# Side-chain changes in a minibinder against serine O-acetyltransferase

The target was serine O-acetyltransferase from Alphaproteobacteria.

Target sequence: MQTLVRLQNVAHKLERNKITKLGARVIELIIRLVYGCYLPAGAKIDPTVHFHHNGLAVVVNKLSVIGPNCQIGPQVVLGGRSPIVGAPKLEADVVIHSGAKLIGPITLAQGCIVGANAVVISDVPAFSTAVGVPAKIIQKLT

Starting binder sequence: DEFRDLMEEAFELILEALERLARQRPVSDRFQEVLREFRDFDDNGGAPSITFAEFAYFMYEVEEVLEEELAREFDAHNQ

All structures and binding changes reported here were computed by a predictive model, and none was measured.

Candidate 1. Carrying E67M, the modelled complex appeared as stable as that of the parent sequence, here the starting design. In binder helix 3, glutamate and methionine both lay against target L29. Removing the charge brought no new partner, and the change was not kept.

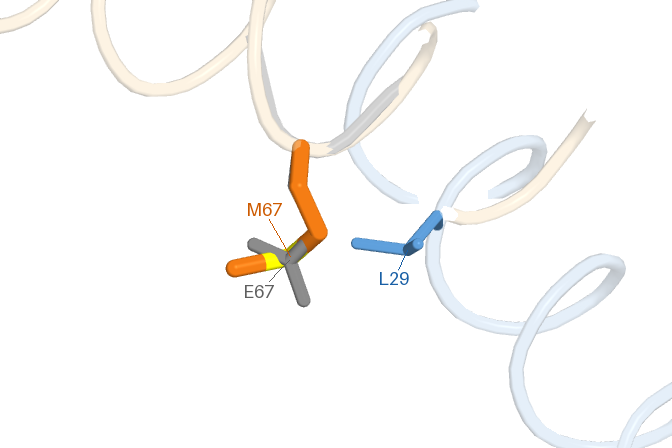
Binder change E67M beside target L29, with the old side chain in gray, the new one in orange and target residues in blue. Each close-up shows one of several predicted models, with close polar atoms joined by dashes; the text goes by what most predictions agree on, which may be fewer bonds.

Candidate 2. The E63Y variant, modelled with the target, was seemingly a stronger binder. The helix 3 glutamate had contacted target L22 and V26, and tyrosine kept both while also reaching target R25 and L29. Its broad ring probably covered this largely nonpolar helical surface better than a carboxylate did. This variant became the parent sequence.

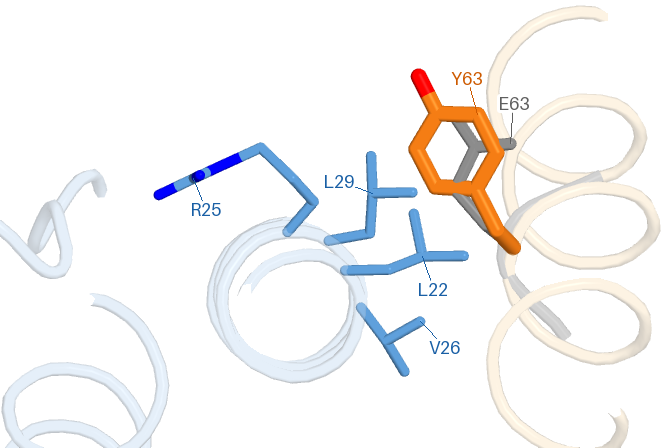
E63Y with target L22, R25, V26 and L29.

Candidate 3. The A17G substitution was predicted to be neutral for affinity. Alanine in binder helix 1 had rested on target I30, whereas glycine only grazed target I30 and V34. A new hydrogen bond from binder R20 to target Y35 may have offset the lost methyl group. A17 was retained.

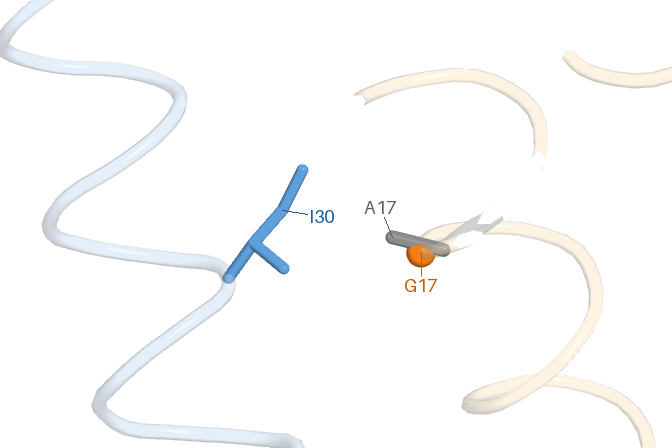
A17G with target I30.

Candidate 4. With F52Y, the predicted complex was about as stable as that of the parent sequence. Both rings, in binder helix 3, lay against target I19 and T20. The added hydroxyl found no new partner, and the change was not adopted.

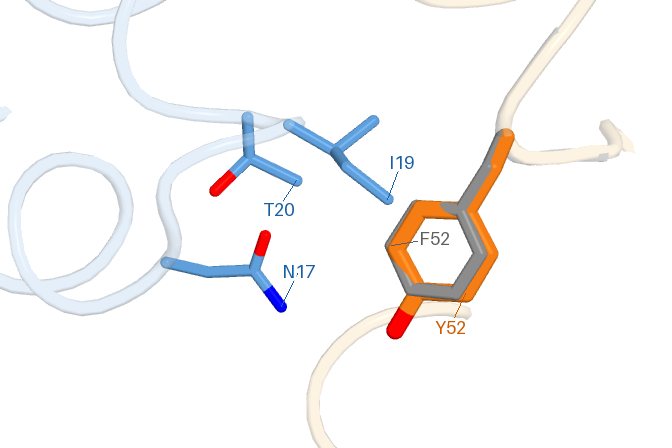
F52Y with target N17, I19 and T20.

Candidate 5. The variant combining F3L, L6F, R20F and L70F was modelled as a weaker binder. In binder helix 1, L3 kept target N17 and added T20, and F20 touched target V34 as arginine had. F6, however, held only target K13, where leucine had also reached V10 and L14. In helix 3, F70 kept target L33 but lost R32. Binder F55 also lost target L14, and binder L66 lost target I30. The rigid rings at positions 6 and 70 may have fitted less well than leucine, although no single change could be blamed. All four were discarded.

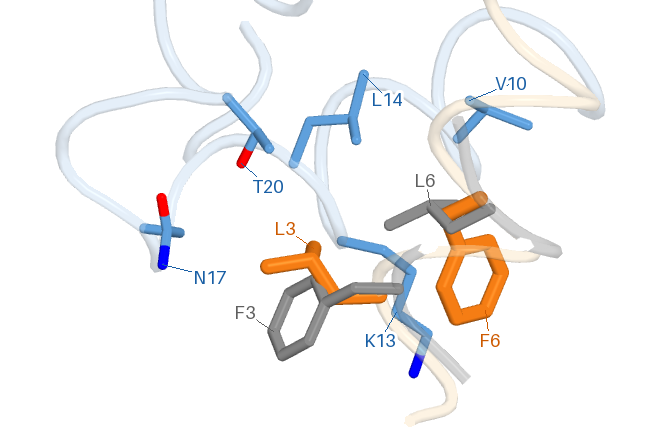
L6F and F3L with target V10, K13, L14, N17 and T20.

Candidate 6. Together, F3L, R20Q, F52T and V62A were predicted to enhance affinity. In binder helix 1, L3 only brushed target N17 and T20, and Q20 loosened the contact that arginine had made with target V34. In helix 3, T52 kept target I19 but gave up T20, while A62 stayed on target V26. Binder L6 lost target V10. These sparser contacts did not explain the gain. All four side chains were smaller, which may have let the helices settle more comfortably, but none could be credited alone. This variant became the parent sequence.

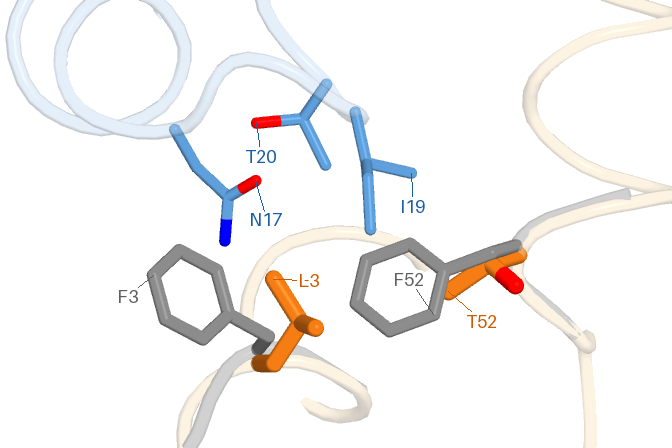
F52T and F3L with target N17, I19 and T20.

Candidate 7. Carrying E12L, Q20R, Y63E and N78H, the modelled complex appeared as stable as that of the parent sequence. Binder positions 12 and 78 had no steady target contact before or after, and the restored R20 again lay on target V34. At position 63, glutamate kept target L22 but lost tyrosine's contacts with target R25 and L29. Binder E67 meanwhile formed a salt bridge with target R25. That bridge or the R20 contact may have compensated for the missing ring. The changes were not kept.

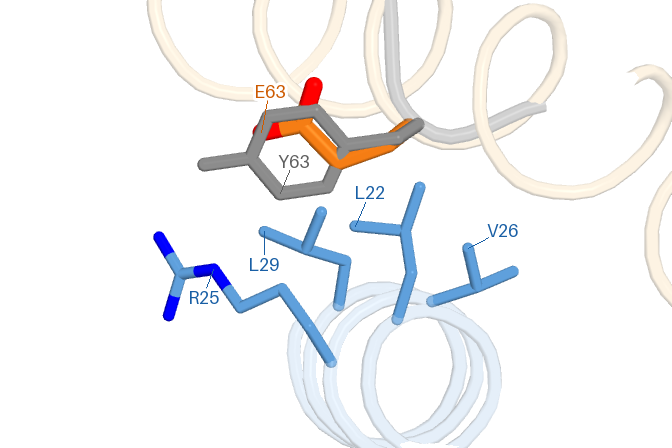
Y63E with target L22, R25, V26 and L29.

Candidate 8. The L70D variant was predicted to be a far weaker binder. Leucine, late in binder helix 3, had lain against target R32 and L33. With aspartate, the model could not place the binder reliably, so no new contacts could be assigned. A short, charged side chain probably could not replace the nonpolar packing on target L33, even with an arginine nearby. L70 was retained.

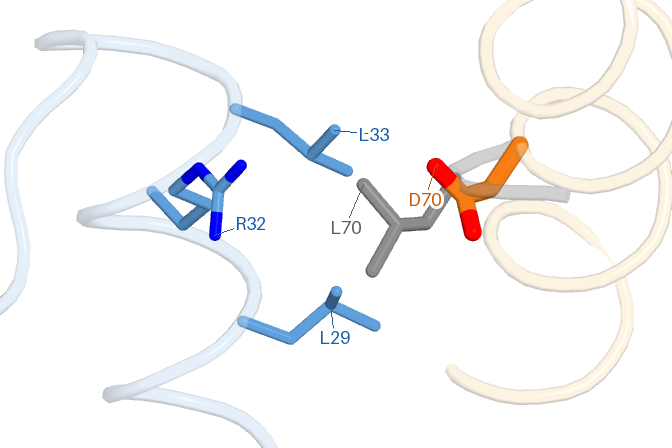
L70D with target L29, R32 and L33.

Candidate 9. The E67I substitution left predicted affinity essentially unchanged. Isoleucine contacted target L29, just as glutamate did. As with methionine, a more hydrophobic side chain here offered no apparent advantage, and E67 stayed.

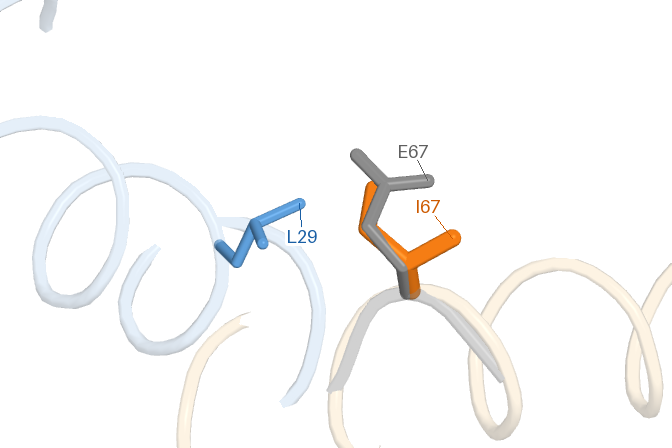
E67I with target L29.

Candidate 10. With L66A, the computed complex appeared as stable as that of the parent sequence. The helix 3 leucine had spanned target L29, I30 and L33, while alanine reached only L29. Binder E69 moved onto target L33, which may have partly covered the vacated surface. The change was not carried forward.

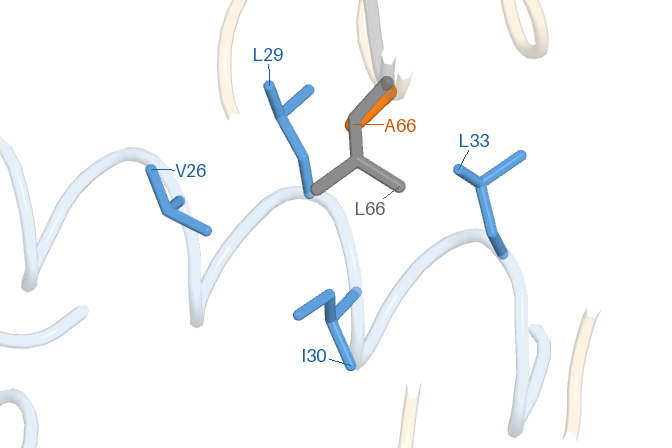
L66A with target V26, L29, I30 and L33.

Candidate 11. The variant with R4E, I14T, R25Y and Y60K was, in the model, seemingly no different as a binder. In helix 1, isoleucine 14 had touched target V26, I27 and I30, but the smaller, more polar threonine kept only I30. Binder R25, in a loop, had hydrogen-bonded to the backbone of target L33, a residue that tyrosine merely skimmed. Binder position 4 remained without a steady contact, and position 60 remained marginal to target L22. The contacts did not explain why these losses were tolerated. The parent sequence stood.

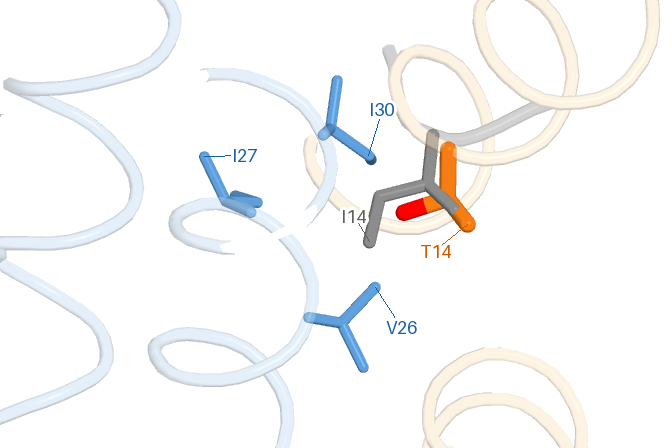
I14T with target V26, I27 and I30.

Candidate 12. In combination, E9Q, M59L, A62F and L66M were predicted to reduce affinity sharply. In binder helix 1, neutral Q9 kept target V10 but lost glutamate's packing and salt bridge with target R6. In helix 3, L59 kept target L22 and G23 but lost V26, and F62 hardly reached target V26, on which alanine had sat. M66 preserved leucine's contacts with target L29, I30 and L33. Elsewhere, binder L18 gained target I30, binder F55 lost target G23, and binder L70 lost target R32. The broken charge pair and a ring too bulky for position 62 were plausible causes, but neither was tested alone. All four changes were dropped.

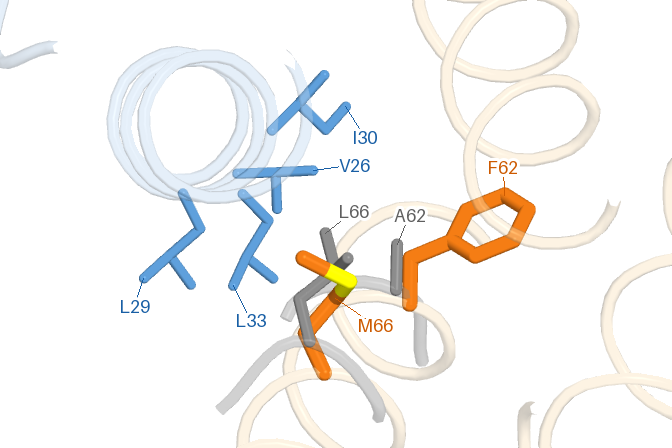
L66M and A62F with target V26, L29, I30 and L33.

Candidate 13. Carrying E67Y, the predicted complex appeared as stable as that of the parent sequence. Tyrosine made only a glancing contact with target L29, where glutamate had packed. Together with the methionine and isoleucine results, this suggested that the position contributed little through L29. E67 was retained.

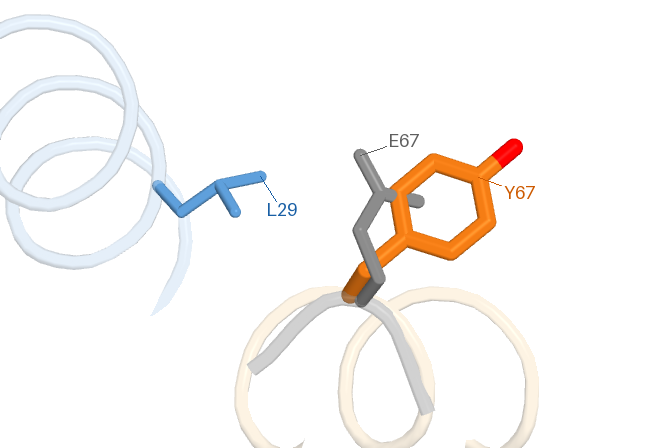
E67Y with target L29.

Candidate 14. The T52A variant was modelled as binding about as well as the parent sequence. Threonine had rested on target I19, which alanine scarcely reached. This contact with a target loop was probably peripheral, consistent with the earlier tolerance of tyrosine. T52 was kept.

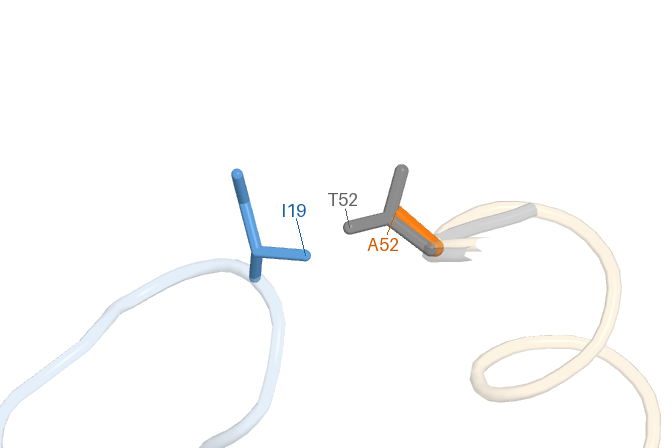
T52A with target I19.

Candidate 15. The E69L substitution was neutral with respect to predicted affinity. In binder helix 3, leucine turned glutamate's faint contact with target L33 into firmer packing. Binder L21, L66 and L70 already covered that residue, so further cover may have been redundant. The change was not adopted.

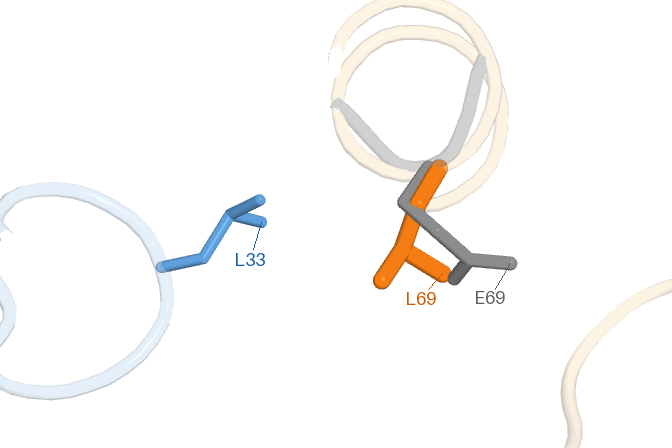
E69L with target L33.

Candidate 16. With L13M, the modelled complex was about as stable as that of the parent sequence. The helix 1 leucine had contacted target R6, L7 and V10, and methionine kept R6 and L7. A similarly sized nonpolar side chain was apparently sufficient despite the loss of V10. L13 was retained.

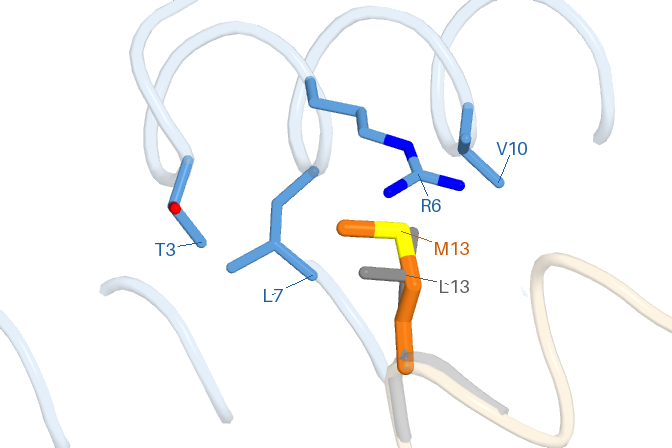
L13M with target T3, R6, L7 and V10.

The best design overall was candidate 6, which carried F3L, R20Q, F52T, V62A and E63Y. It was predicted to bind better than the starting design, and its interface was modelled with confidence.

Final binder sequence: DELRDLMEEAFELILEALEQLARQRPVSDRFQEVLREFRDFDDNGGAPSITTAEFAYFMYEAYEVLEEELAREFDAHNQ

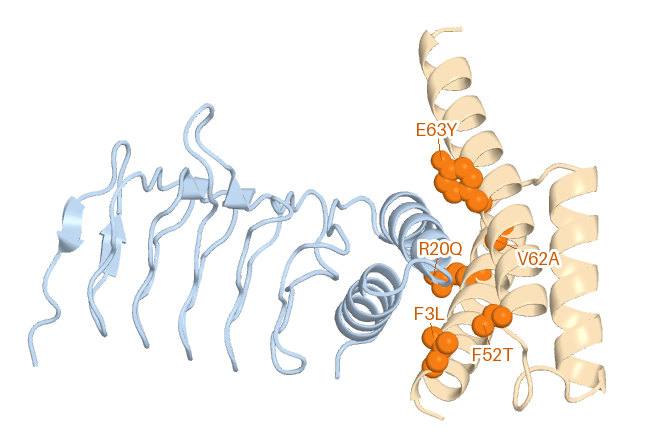
The final complex, with the target in pale blue, the binder in pale orange and side chains that differ from the start as orange spheres.

The predictions favored a mostly nonpolar face, formed by binder helices 1 and 3, laid against the target's helical surface from R6 to V34. In helix 1, the aliphatic L6, L13, I14 and L21 covered target L14, L7, I27 and V34, among others, and acidic E9 paired with target R6. In helix 3, F55 and M59 lay over target G23 and its neighbors, a small residue at position 62 faced target V26, and L66 covered target L29 and I30. Tyrosine at binder position 63, reaching target L22, R25 and L29, was the only change predicted to help on its own, though glutamate was tolerated there in one combination. Leucine at binder position 70, against target R32 and L33, was strongly preferred to aspartate.

The predictions argued most clearly against that acidic residue at binder position 70. Less certainly, because these changes came in groups, they disfavored aromatic rings at binder positions 6, 62 and 70 and the loss of the charge at position 9. Smaller side chains were tolerated at binder positions 17, 52 and 66, and added hydrophobicity at positions 67 and 69 brought no predicted gain.